# Minibinder substitutions against oxidized purine nucleoside triphosphate hydrolase

The starting design was a 63-residue minibinder that lay against its target by its first helix and its C-terminal loop. The target was oxidized purine nucleoside triphosphate hydrolase from Bacteria candidate phyla, possibly a single domain of it. All structures and changes in binding described here were predicted, not measured.

Target sequence: MKQATLGFLIKRDENGKISEILLAMKKRGFGKGRINGTGGKVVSGEKIKDCVIRETQEEIAVTMIQPKKFGLIKFRFKYNENFNQDVHFYMCERWEGEPAESEEMKPRWYKIENIPYQKMWPDDKFWMPLFLRDKKITGKILFGENDLILENSIKSTD

Starting design: MLKLSKYEAEDILYAMQYRMQSLNRKAETSPEAKKALEKLKKASDKLAAAYKAKFGKPYQPGI

Along binder helix 1, Y7 rested on target R28, D11 hydrogen-bonded to the backbone of target G29, and Y14 covered target G29, F30 and F83. Binder Q17, Q21, S22, N24 and R25 spread across target Y79, N80, F83 and E145. In the binder's tail, Q60 met target K41, P61 met target K2, N82 and F83, and I63 lay against target L6, Q85 and V87.

1. R25->K with A50->E came out ahead of the start in the prediction and became the current lead. Like the arginine, K25 lay against target Y79 and formed a salt bridge with target E145, while position 50, on helix 2, made no lasting target contact. Binder S22 stopped packing against target E145. These contacts did not explain the gain.

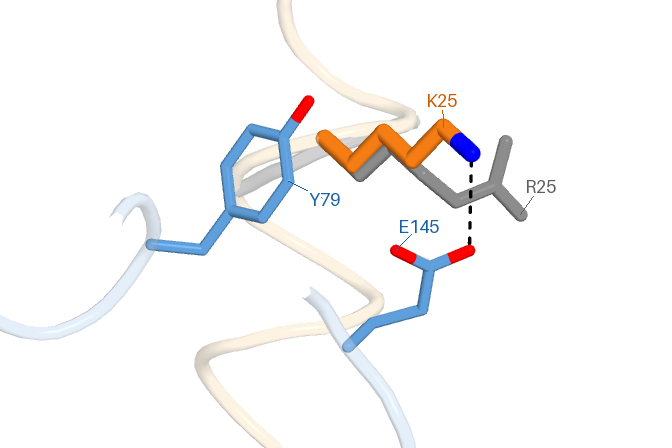
R25->K beside target Y79 and E145, with the old side chain in gray, the new one in orange and target residues in blue. The close-ups each come from a single predicted structure, whose polar contacts are dashed; only those that persist from model to model count as bonds in the text.

2. K25->Y with Q60->W was predicted to diminish binding relative to the current lead. Tyrosine still touched target Y79 and E145 but, being uncharged, gave up the salt bridge. W60 kept the backbone hydrogen bond to target K41 and also reached target K2 and Q85, while binder Y18 lost target D147. The polar losses may have outweighed the added packing.

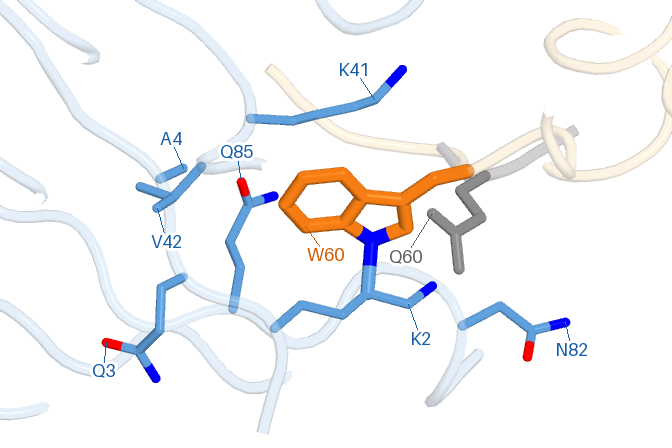
Q60->W among target K2, K41, N82 and Q85.

3. M1->E with K25->Y came out behind in the prediction. Neither residue at position 1 engaged the target steadily, and Y25 again lacked the salt bridge to target E145. This suggested that a positive charge suited that acidic neighbor better than an aromatic ring did.

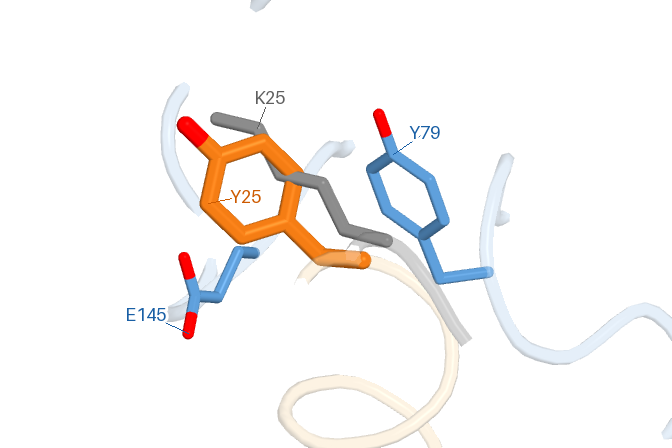
K25->Y next to target Y79 and E145.

4. Y7->R with K25->Y was predicted to be strongly deleterious. The binder could no longer be placed reliably on the target, so its new contacts were unknown. Y25 had allowed a defined pose in steps 2 and 3, which pointed to position 7, where arginine would have replaced a ring resting on target R28 with a repelling charge.

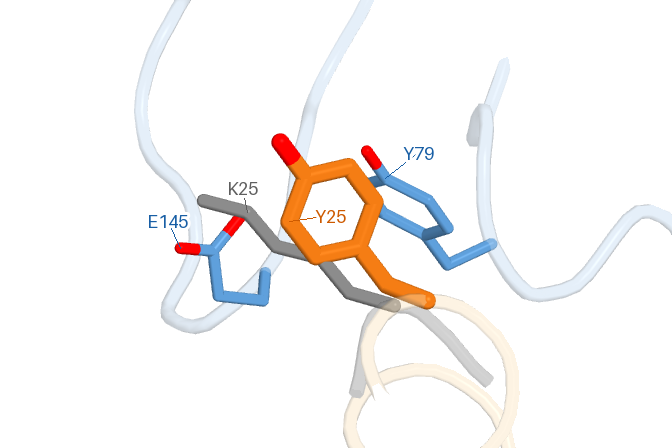
K25->Y near target Y79 and E145, with the variant laid onto the earlier design's pose.

5. With K25->R and P61->A, the design was predicted to bind more weakly. R25 made the same contacts as lysine. A61 kept target K2 and F83 but left target N82, and new backbone hydrogen bonds from the binder's tail to target K41 did not compensate. The loss could have come from removing proline's packing and stiffness, from undoing part of step 1, or from both.

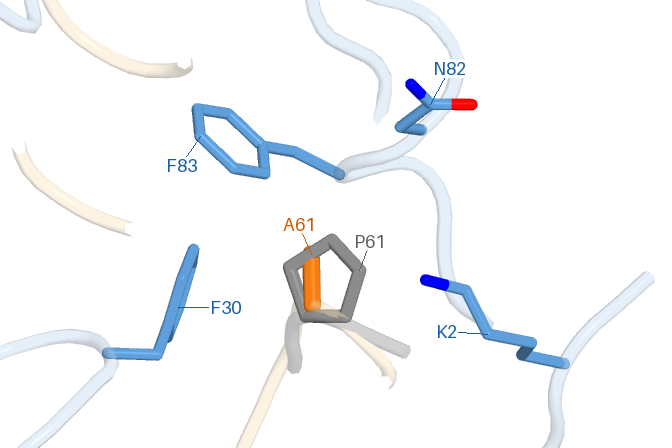
P61->A with target K2, F30, N82 and F83.

6. Y7->E with Y18->N fell far behind in the prediction, and no dependable binding arrangement emerged. In the current lead, Y7 lay on target R28, while Y18 touched and hydrogen-bonded to target D147. Glutamate might in principle have paired with that arginine, but the shorter polar side chains apparently could not stand in for the rings.

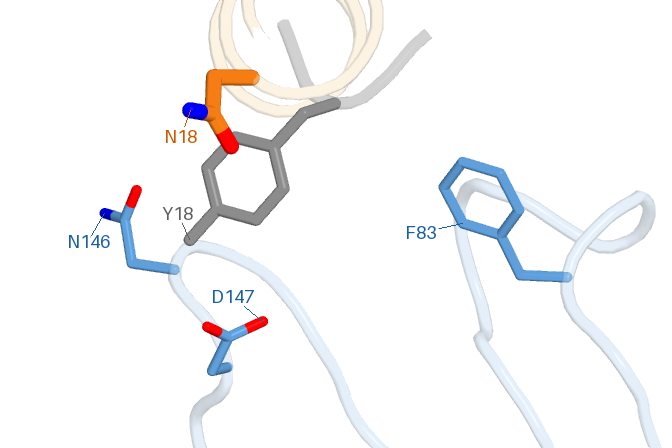
Y18->N near target F83, N146 and D147.

7. R19->E with Q60->W was predicted to be neutral, and the current lead stood. Position 19 had no persistent target contact with either charge. W60 again spread over target K2, K41 and Q85, and binder Q17 gained a hydrogen bond to target N80. Hydrogen bonds from binder Y18 to target D147 and from binder P61 to target K2 disappeared, so gains and losses may have cancelled.

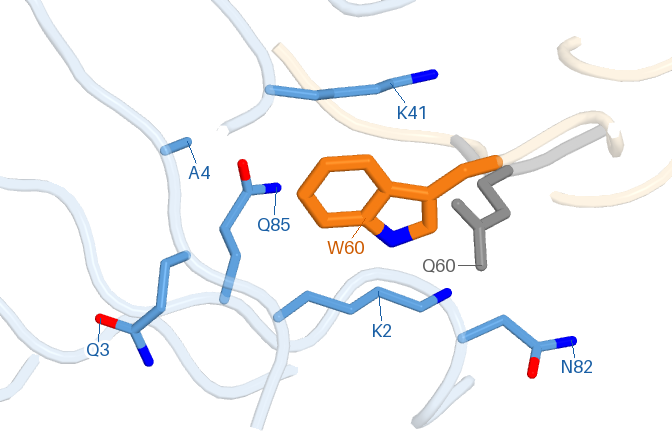
Q60->W beside target K2, K41, N82 and Q85.

8. Y14->H with Y18->G was predicted to diminish binding sharply. The complex was too uncertain for contacts to be read. The substitutions shrank the ring covering target G29, F30 and F83 and removed the side chain that reached target D147. Glycine may also have loosened helix 1.

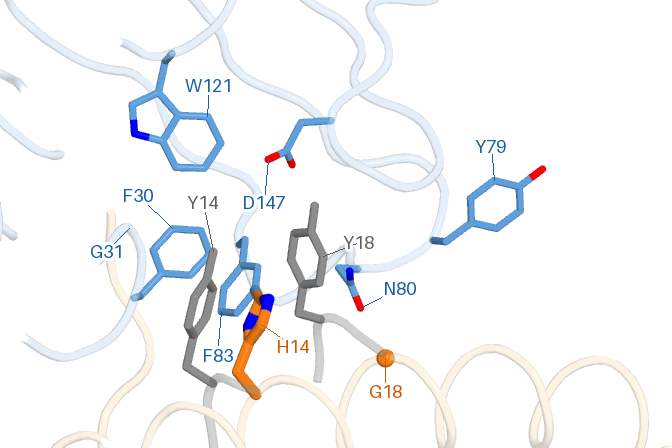
Y14->H and Y18->G with target F30, G31, F83 and D147.

9. Y14->D with I63->V was predicted to be deleterious. D14 only grazed target G29 and F30 and no longer reached target F83. Where I63 had lain against target L6, F30, Q85 and V87, the shorter valine met only target G40 and K41. Both substitutions withdrew nonpolar surface from hydrophobic target residues, a plausible cause of the loss.

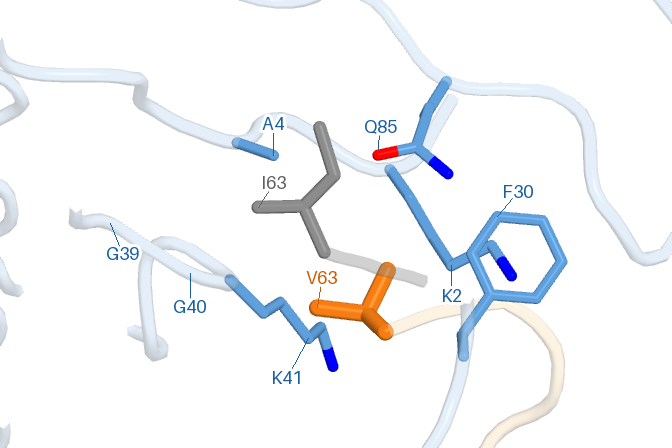
I63->V among target F30, G40, K41 and Q85.

10. Y18->R with Q60->W was predicted to boost binding greatly, and both were carried forward. R18 replaced tyrosine's hydrogen bond to target D147 with a salt bridge and lay against target F83, despite the nearby positive charge of target R34. W60 added packing on target K2 and Q85, and binder Y7 and D11 made new polar contacts with target R28. Since W60 had brought no gain in step 7, arginine was the likelier source, although it was not tested alone.

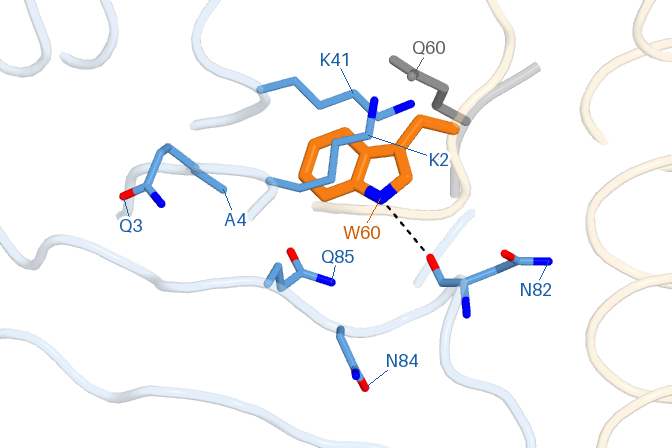
Q60->W with target K2, K41, N84 and Q85.

11. The design with R18->N and K25->A was predicted to bind much more weakly than the current lead. N18 merely brushed target F83 and lost the salt bridge to target D147. A25 still touched target Y79 and E145 but could not pair with the latter's charge. Leaving both acidic residues without these partners probably accounted for the drop.

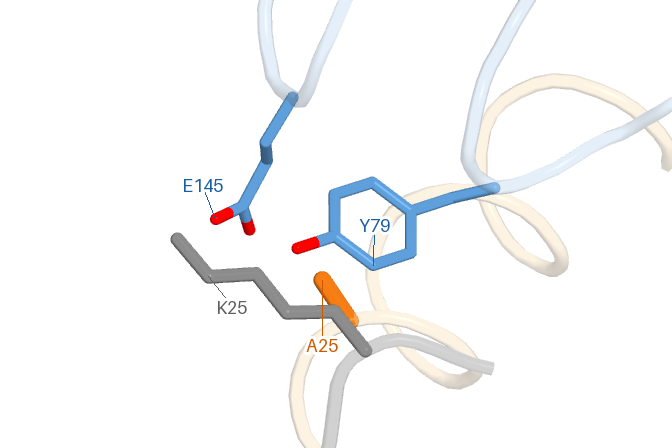
K25->A beside target Y79 and E145.

12. M20->F with G62->P came out far behind in the prediction. Both original residues had only skimmed the target, whereas F20 settled against target N80 and P62 against target G40 and K41. Elsewhere, binder Y7 and D11 lost polar contacts with target R28. Bulk at position 20 or a more constrained tail may have shifted the binder, but the local contacts alone did not explain the result.

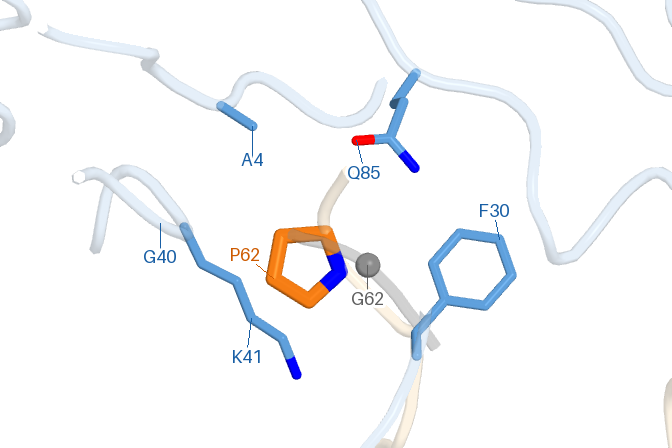
G62->P near target F30, G40, K41 and Q85.

13. Y7->F with R18->F was predicted to be severely deleterious, leaving the binder without a trustworthy placement. F7 lacked the hydroxyl suited to Y7's hydrogen bonds with target E103 and E104, and F18 lacked the charge that had paired with target D147. Aromatic surface alone seemed insufficient at one or both sites.

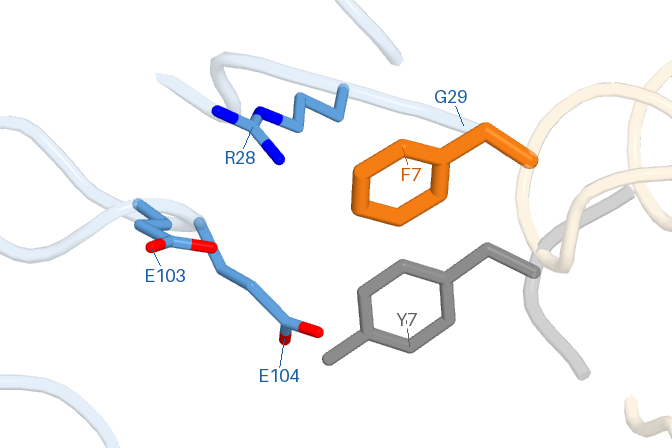
Y7->F among target R28, G29, E103 and E104.

14. E10->Q with R18->K was predicted to diminish binding greatly. The neutral Q10 lost glutamate's salt bridge to target R28 and hardly reached target E104. K18 stayed on target F83 but, although positive, did not pair with target D147. Arginine's longer reach and broad guanidinium group may have been needed there, though either lost salt bridge could have mattered.

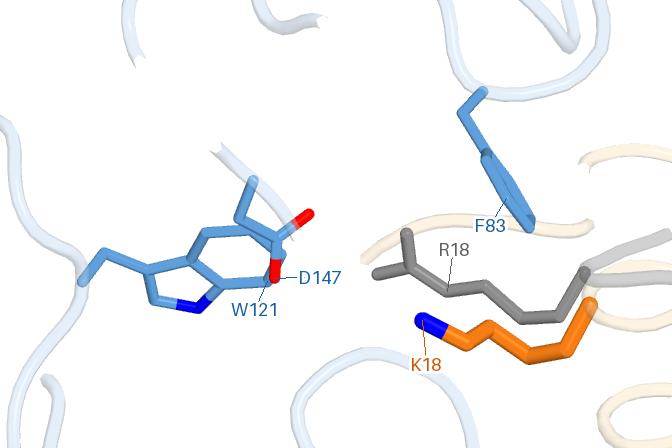
R18->K with target F83, W121 and D147.

15. With Y7->A and K25->R, the design was predicted to bind far more weakly, and its position on the target was unresolved. R25 had been compatible with a defined interface in the start and in step 5. The more probable cause was therefore alanine, too small to span target R28, E103 and E104 as Y7 had.

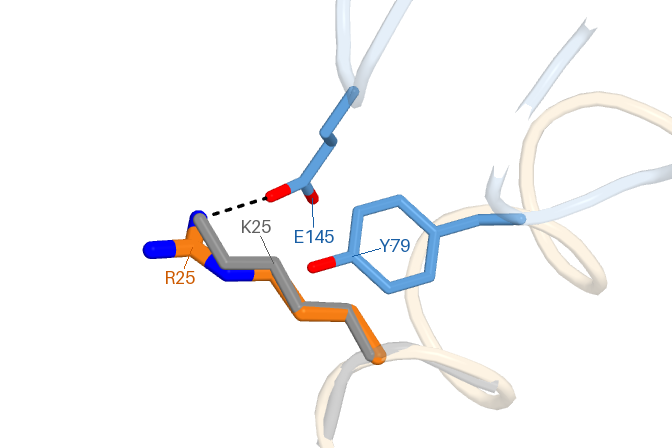
K25->R next to target Y79 and E145.

16. M20->I with P58->E was predicted to be beneficial, and this design became the current lead. I20, like methionine, made only glancing contact with target Y79 and N80. P58 had made no steady target contact, whereas E58 formed a salt bridge with target K2. That charge pair offered the simplest explanation, though a contribution from isoleucine could not be excluded.

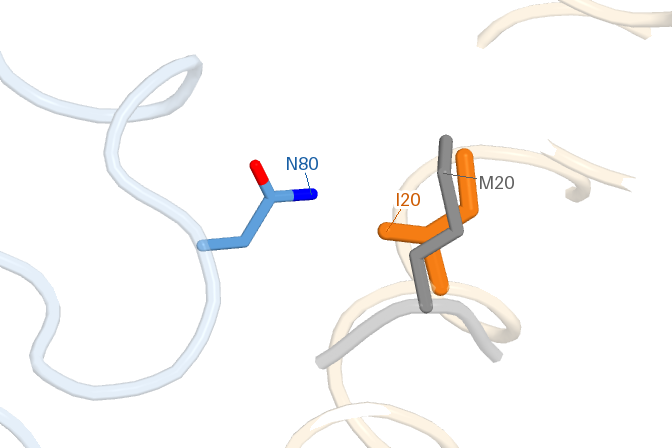
M20->I beside target N80.

17. D11->A with Y14->A came out behind the current lead in the prediction. A11 lost the salt bridge to target R28, as did binder E10. A14 retained only a faint touch on target F30, where tyrosine had also covered target G29 and F83. Binder R18 and P61 picked up contact with target F30, perhaps partly making up for the missing ring.

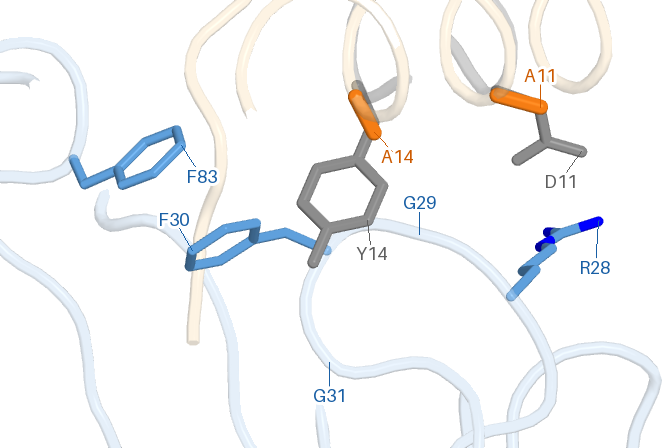
Y14->A and D11->A with target R28, G29, F30 and F83.

18. Y14->Q with P61->V was predicted to diminish binding. Q14 kept target G29 and F30 but not F83. V61 kept target F83 and gained a backbone hydrogen bond to target K2, but left target N82. Thinner packing around target N82 and F83 may have been responsible, along with the polar contacts that binder Y7 and E10 lost at target R28.

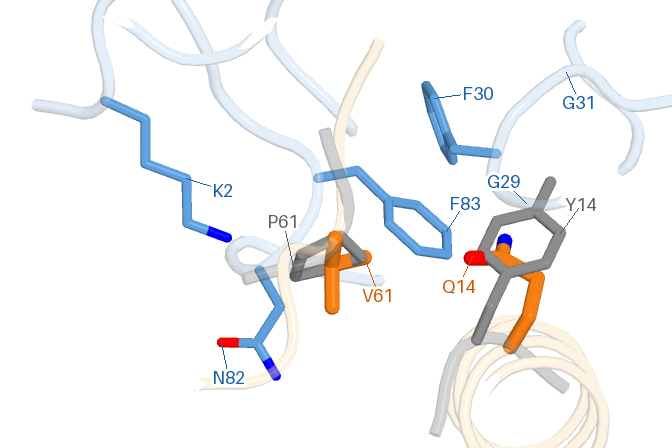
P61->V and Y14->Q among target K2, G29, F30, N82 and F83.

19. R18->Y with N24->R was predicted to be strongly deleterious. R24 preserved asparagine's packing on target Y79 and the hydrogen bond to its backbone. Y18 still lay against target F83 but could not form the salt bridge to target D147, and binder Y7 and E10 again lost polar contacts. This supported a role for R18, without ruling out a cost from R24.

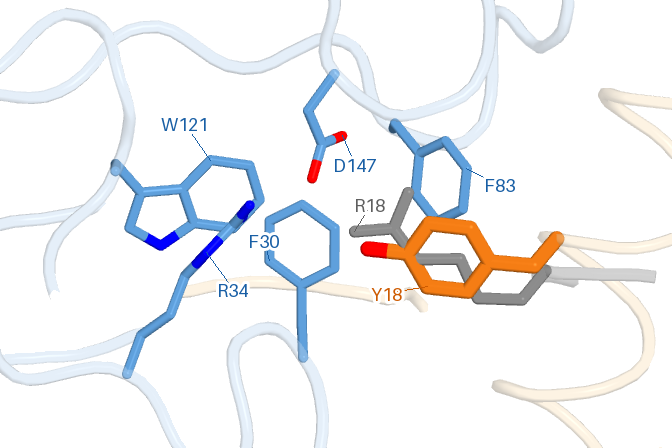
R18->Y near target F30, R34, F83, W121 and D147.

The best design overall was the one from step 16, which was predicted to bind far more tightly than the start and had a confidently modelled interface. It carried Y18->R, M20->I, R25->K, A50->E, P58->E and Q60->W.

Final design: MLKLSKYEAEDILYAMQRRIQSLNKKAETSPEAKKALEKLKKASDKLAAEYKAKFGKEYWPGI

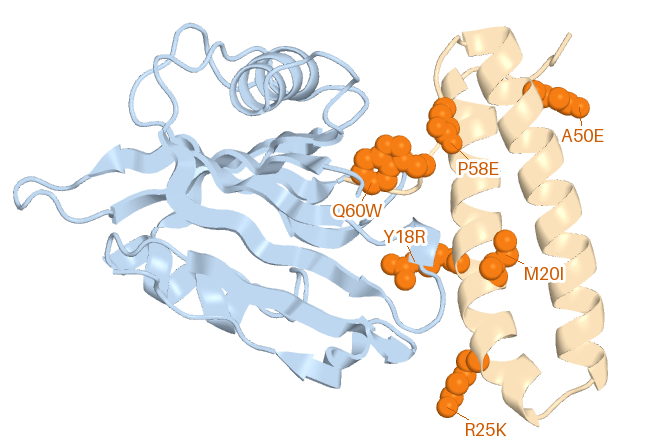
The whole final complex, with the target in pale blue, the binder in pale orange and side chains that differ from the start as orange spheres.

Because substitutions came in pairs, the preferences at single positions were inferences. On binder helix 1, the predictions favored tyrosine at 7, lying on target R28 within reach of target E103 and E104, and arginine at 18, pairing with target D147 beside target F83. They also favored acidic residues at 10 and 11 for target R28, tyrosine at 14 over target F30 and F83, and lysine at 25 near target Y79 and E145. The amides of binder Q17, Q21 and N24 lined the target from Y79 to F83 but were little explored.

In the binder's tail, the predictions favored glutamate at 58 for target K2, proline at 61 against target N82 and F83, glycine at 62, and isoleucine at 63 reaching target L6 and V87. Tryptophan at 60 added packing without a demonstrated benefit of its own. The predictions argued most consistently against replacing binder Y7 or R18, even with similar residues. They also disfavored designs that shrank position 14 or 63, removed the charge at 25, or combined phenylalanine at 20 with proline at 62.